# Side-chain swaps in an antibody Fv against a Thermococcus nucleotidyltransferase

The target, a nucleotidyltransferase from Thermococcus: MSRAKVRSFGFEELLGEILKEGLFWAALGRPSEVMPFLRGKLLSNGIGVEGGRREYLEYLLDDLERFYKRVSWSDEIDERHWKALRSFHRDIVSVISSERA

The starting Fv, numbered sequentially along each chain: VH: DVQLQESGPSLVKPSQTLSLTCSVTGDAMSFLDWSWIRKFPGNRLEYMGFVTTSGDATYNPSLKSRISITRDTSKNQYYLDLNSVTTEDTATYYCANKRGVYWGQGTLVTVSA VL: DIVLTQSPATLSVTPGNSVSLSCRASQSVDLELHWYQQKSHESPRLLIKYAQLLESGIPSRFSGSGSGTDFTLSINSVETEDFGMYFCQQDDEDPYTFGGGTKLEIK

All structures and outcomes here were computed, and none was checked by experiment.

## Heavy S30D, heavy Y102I and light K49Y

Heavy S30D and Y102I with light K49Y: by prediction, a far worse binder. In the starting design, heavy S30 hydrogen-bonded to target R53, heavy Y102 lay against target Y56, and light K49 made a hydrogen bond to target Y59 and a salt bridge to D63. The variant could not be placed reliably, so the damage could not be traced to one swap. The starting design remained the parent sequence, the best so far and the basis for further swaps.

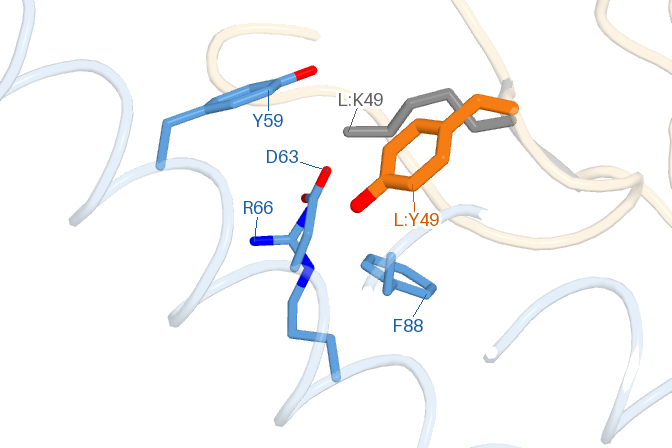
Light K49Y, laid onto the parent's pose, with the old side chain gray, the new one orange and target Y59, D63, R66 and F88 blue. Here and below, any dashes link polar atoms that lie close in one sampled model; only those that persist from model to model count as bonds in the text.

## Heavy F31V, heavy T52D and light D30E

All told, the variant with heavy F31V, heavy T52D and light D30E was predicted to bind far more weakly. Heavy F31 had nestled among target G52, R53, Y56 and V95, light D30 had paired with target K83, and heavy T52 had lacked a steady partner. No credible pose emerged. Valine may have been too small to replace the ring, although that swap was not tested alone.

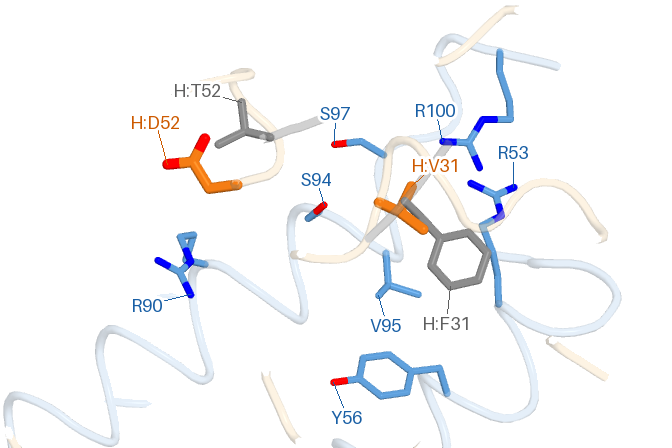
Heavy F31V and T52D with target R53, Y56, R90, S94 and V95.

## Heavy S30T

Heavy S30T was expected to raise affinity for the target, and it entered the parent sequence. Serine and threonine both hydrogen-bonded to target R53 from this CDR-H1 position, so the contacts did not explain the gain. Threonine's branched side chain may have held the hydroxyl more steadily.

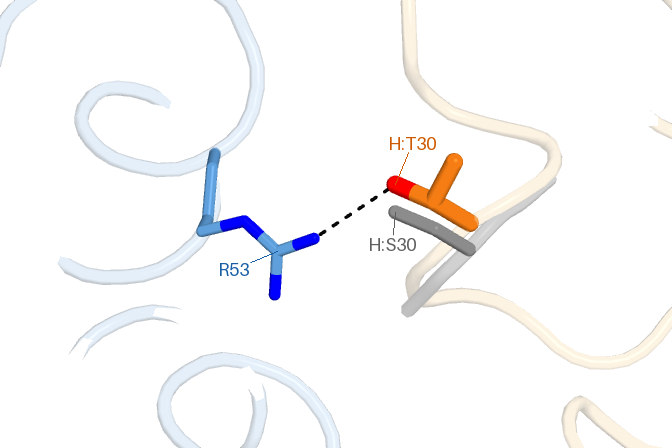
Heavy S30T beside target R53.

## Heavy R99K and light D30Y

Heavy R99K with light D30Y: a better binder, as modelled. In CDR-H3, lysine kept the salt bridge to target D91, gained a hydrogen bond to S87 and avoided arginine's close approach to the like-charged R90. In CDR-L1, tyrosine gave up a salt bridge to target K83 but lay across E79, R80 and K83. Light Y50 also gained a hydrogen bond to target S87. Less repulsion or broader packing could have accounted for the gain, and both swaps were carried forward.

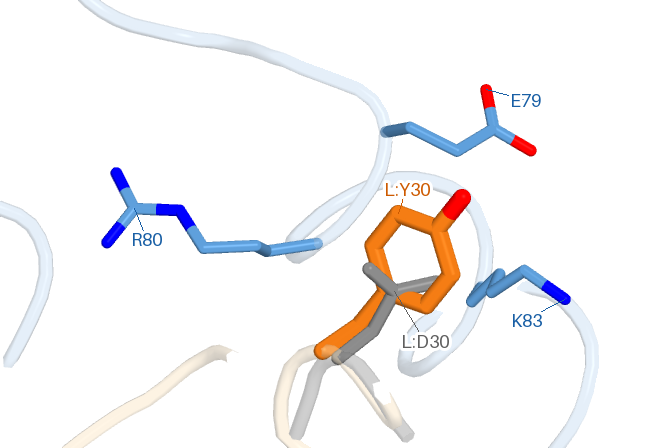
Light D30Y with target E79, R80 and K83.

## Light D92A

The light D92A variant was predicted to bind the target more weakly and was dropped. The CDR-L3 aspartate had formed a salt bridge with target K83, which alanine only grazed. Because the swap came alone, it gave good grounds to infer that this charge pair mattered.

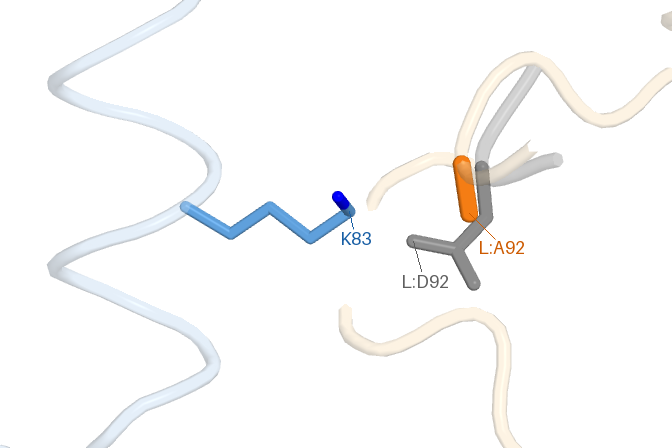
Light D92A beside target K83.

## Heavy M29L

Heavy M29L was expected to leave affinity about the same, and the parent sequence kept methionine. Neither side chain made lasting contact with the target, which plausibly made this hydrophobic exchange in CDR-H1 easy to absorb.

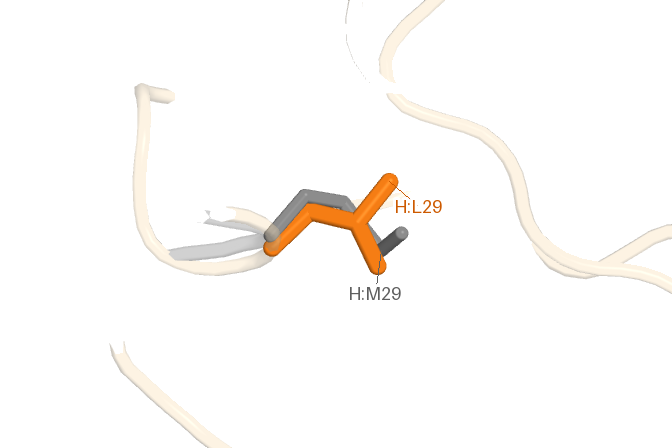
Heavy M29L, with no target residue near enough to draw.

## Heavy F31S, light Y30D and light D92Y

Heavy F31S with light Y30D and D92Y: a far worse binder in the prediction. The swaps removed the heavy-chain ring beside target Y56 and V95, the light-chain ring across target E79, R80 and K83, and the carboxylate paired with K83. With both chains disturbed, no dependable pose was found, and the variant was set aside.

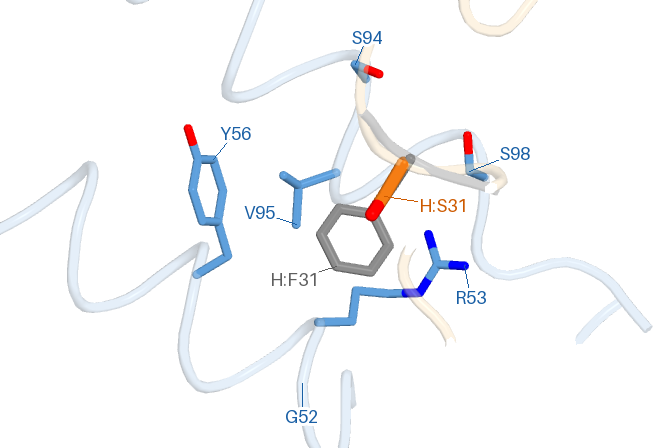
Heavy F31S, laid onto the parent's pose, with target G52, R53, Y56, S94 and V95.

## Heavy T30V, N97P and Y102F

Overall, the heavy T30V, N97P and Y102F variant was computed to bind much more weakly and was discarded. Valine, shaped like threonine but lacking its hydroxyl, lost the hydrogen bond to target R53 and the backbone bond to S98, resting against E99 instead. Heavy N97 had brushed target Y56 and heavy Y102 had leaned on it, but neither replacement held a steady contact. Proline may have reshaped CDR-H3, though its effect was not isolated.

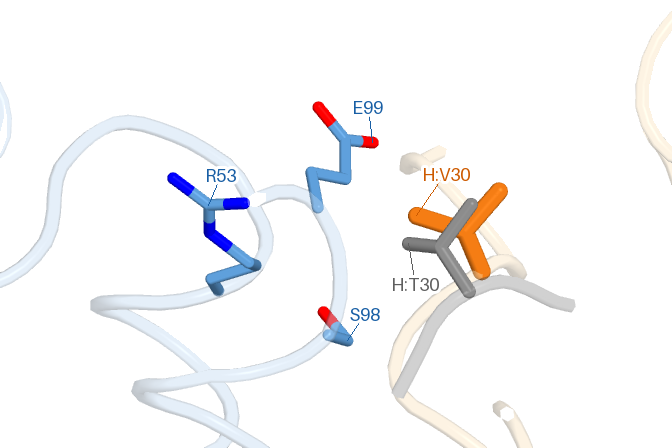
Heavy T30V with target R53, S98 and E99.

## Heavy K99N

Heavy K99N was expected to leave affinity essentially intact, and lysine stayed. Asparagine replaced the salt bridge to target D91 with a hydrogen bond, while both this position and light Y50 lost their bonds to target S87. A neutral polar partner for D91 apparently sufficed.

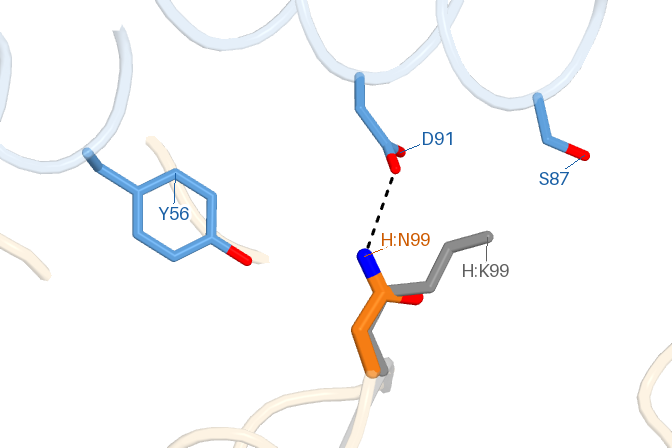
Heavy K99N with target Y56, S87 and D91.

## Light L31Y and L54V

Light L31Y with L54V: a much poorer binder by prediction, and not retained. Light L31 had rested on target R80, whereas tyrosine reached R70 and hydrogen-bonded to H81. Light V54 lost leucine's backbone hydrogen bond to target R66. The pose shifted, giving heavy D27 a salt bridge to target R53 but pulling light Y30 off target E79 and K83. The new contacts seemed to cost more than they supplied.

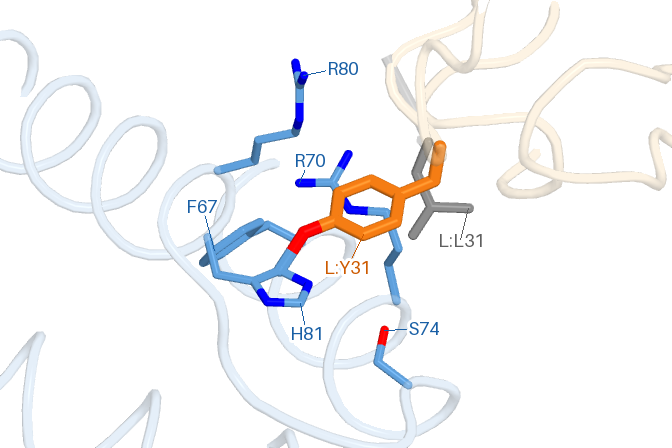
Light L31Y, with the parent laid onto the new pose, near target R70, R80 and H81.

## Heavy T30L and V101W

The heavy T30L and V101W variant was predicted to bind far more weakly and went no further. Leucine kept the backbone bond to target S98 but lost the bond to R53. Tryptophan extended valine's contact with target Y59 to Y56 and L60, yet heavy F31 lost target V95 and light K49 lost its hydrogen bond to target Y59. The large ring may have crowded its neighbours, compounding the missing hydroxyl.

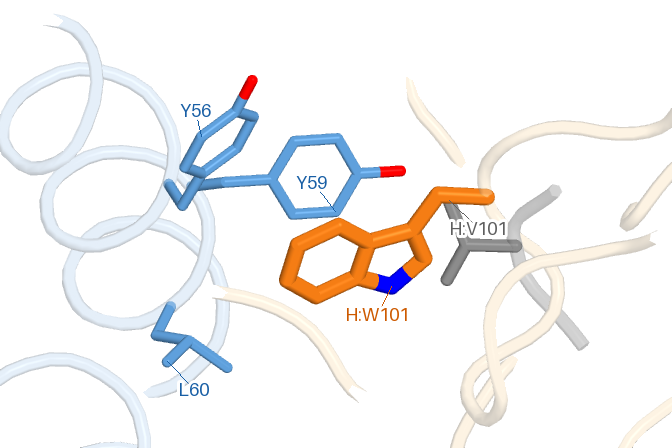
Heavy V101W with target Y56, Y59 and L60.

## Heavy D33V, heavy Y102N and light Y30W

Heavy D33V, heavy Y102N and light Y30W were together expected to lower affinity sharply, so the parent sequence stood. Heavy D33 had held no steady contact, heavy Y102 had met target Y56, and light Y30 had covered target E79, R80 and K83. Losing one ring and enlarging another might have spoiled the fit, but the pose was too uncertain to tell.

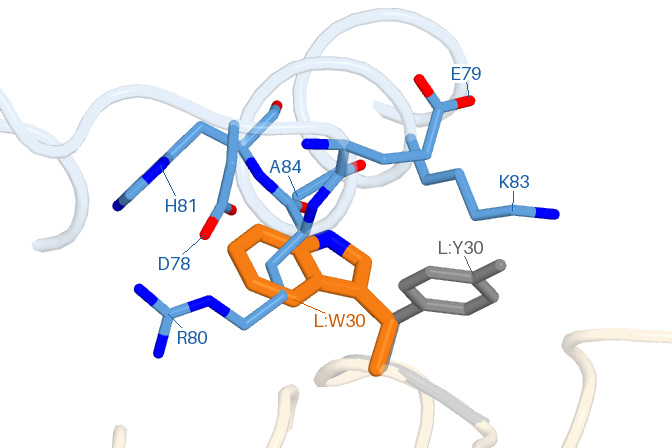
Light Y30W, laid onto the parent's pose, with target E79, R80, H81 and K83.

## Heavy L32V and T52N

Heavy L32V with T52N: a worse binder, as computed, and not adopted. Valine still met target Y56, and heavy position 52 still had no steady partner. Nearby, heavy D27 gained contact with target G52, but heavy T30 lost its hydrogen bond to target R53, suggesting an unfavorable adjustment of CDR-H1.

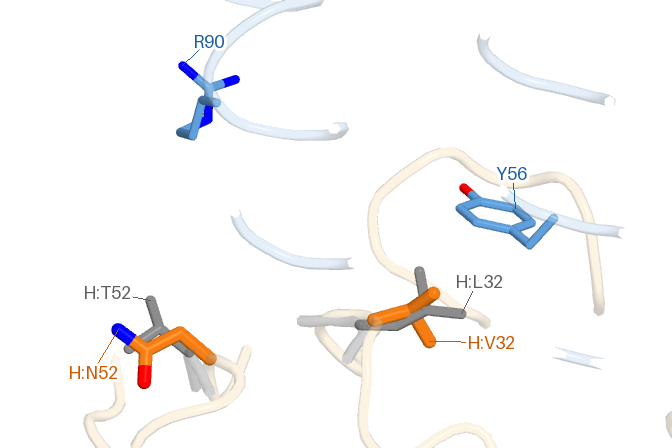
Heavy L32V and T52N with target Y56 and R90.

## Light Y30D, L31M and D92Y

All told, the light Y30D, L31M and D92Y variant was modelled as binding far more weakly and was dropped. Methionine preserved leucine's contact with target R80, but light D30 retained only R80 from tyrosine's footprint, and light Y92 scarcely reached target K83. Light Y50 also slipped off target A84 and S87. The loss of the salt bridge to K83 echoed light D92A and probably contributed.

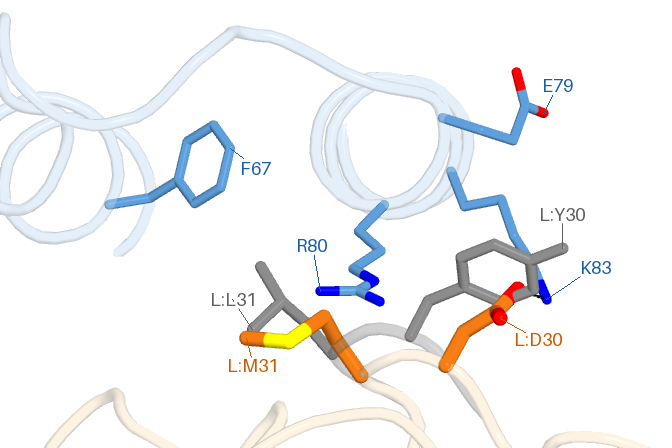
Light Y30D and L31M with target F67, E79, R80 and K83.

## Heavy T58Y, light E32M and light Q52F

Heavy T58Y, light E32M and light Q52F were expected to raise affinity, and all three joined the parent sequence. At light position 32, methionine traded a hydrogen bond to the backbone of target A84 for packing against K83. In CDR-L2, phenylalanine kept glutamine's contact with target R70 and added F67. Heavy position 58 had no steady contact before or after. Better nonpolar packing was a plausible cause, though no single swap could be credited.

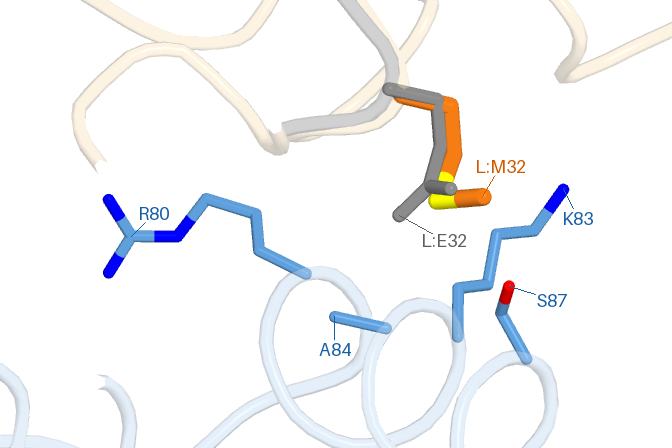
Light E32M with target R80, K83, A84 and S87.

## Light L53Q and E55F

Light L53Q with E55F: a far worse binder by prediction, leaving the parent sequence unchanged. In CDR-L2, leucine had sat against target D63, R66 and F67, and glutamate had hydrogen-bonded to target Y59. Any relief from removing a negative charge near target D63 was apparently outweighed, but there was no trustworthy pose to show how.

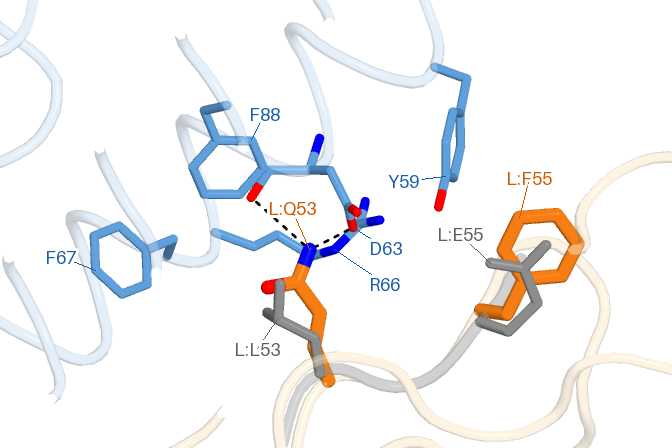
Light L53Q and E55F with target Y59, D63, R66 and F67.

## Heavy F31Y and T53Y

The heavy F31Y and T53Y variant was predicted to bind about as well as the parent sequence and was not adopted. Heavy Y31 preserved phenylalanine's contacts and added hydrogen bonds to the backbone of target G52 and R53. Heavy T53 had only skimmed target S94, whereas tyrosine lay against R90, S94 and S97 and hydrogen-bonded to S97. The added contacts brought no clear gain, perhaps because burying polar groups also cost them their bonds to water.

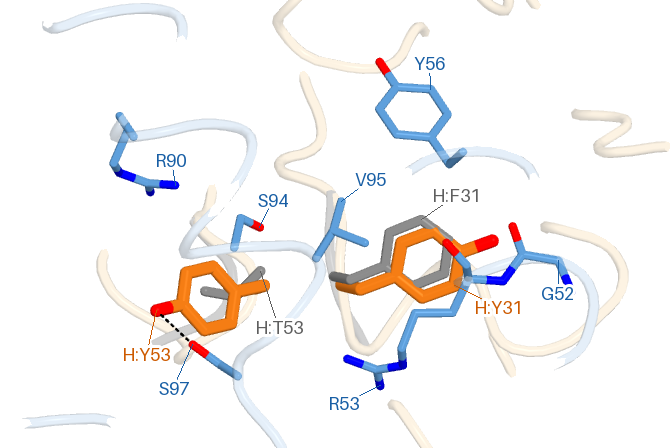
Heavy F31Y and T53Y with target G52, R53, Y56, R90, S94 and S97.

## Heavy T30E, heavy Y102F and light F52W

Heavy T30E, heavy Y102F and light F52W were expected to leave affinity much as it was, and none was kept. Glutamate replaced the hydrogen bond to target R53 with a salt bridge and touched A101. Heavy F102 still met target Y56, and light W52 still met target F67 and R70, although light L53 lost F67. Each swap appeared to preserve its position's role.

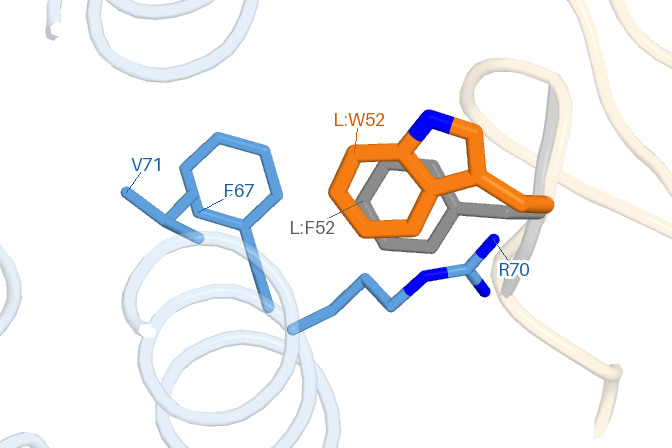
Light F52W with target F67, R70 and V71.

## The final design and what the target favored

The best design carried heavy S30T, T58Y and R99K with light D30Y, E32M and Q52F, and was predicted to bind far better than the starting Fv.

Its sequence: VH: DVQLQESGPSLVKPSQTLSLTCSVTGDAMTFLDWSWIRKFPGNRLEYMGFVTTSGDAYYNPSLKSRISITRDTSKNQYYLDLNSVTTEDTATYYCANKKGVYWGQGTLVTVSA VL: DIVLTQSPATLSVTPGNSVSLSCRASQSVYLMLHWYQQKSHESPRLLIKYAFLLESGIPSRFSGSGSGTDFTLSINSVETEDFGMYFCQQDDEDPYTFGGGTKLEIK

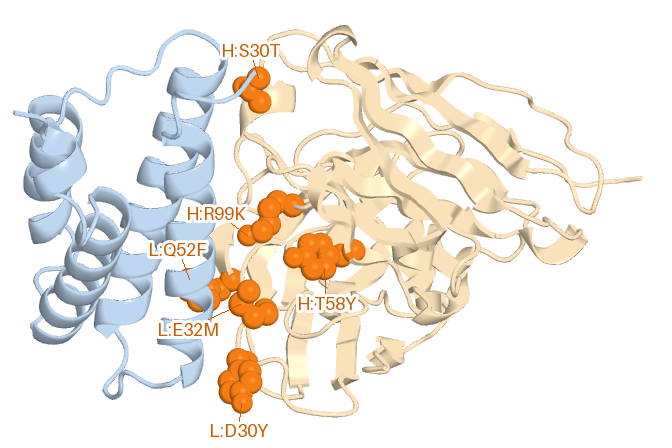
The final complex, with the target pale blue, the binder pale orange and the side chains that differ from the start as orange spheres.

On the heavy chain, the predictions favored a polar partner for target R53 at position 30, with threonine preferred to serine and glutamate tolerated. Phenylalanine or tyrosine suited heavy positions 31 and 102, around target Y56. Heavy position 99 accepted lysine or asparagine opposite target D91, and a compact valine served at heavy position 101 against target Y59.

On the light chain, they favored aspartate at position 92 for target K83 and, as parts of combined swaps, tyrosine at 30 and methionine at 32 along the same target helix, with an aromatic ring at 52 against target F67 and R70. Light K49, Y50, L53 and E55 completed the modelled interface around target Y59, D63, F67 and F88.

The predictions argued against removing the light D92 charge. Less certainly, since these swaps came in groups, they disfavored nonpolar residues at heavy 30, loss of the rings at heavy 31 and 102, bulky rings at heavy 101 or light 31, and disruption of light K49, L53 and E55. Added contacts were no guarantee of better predicted binding, particularly when established ones were lost.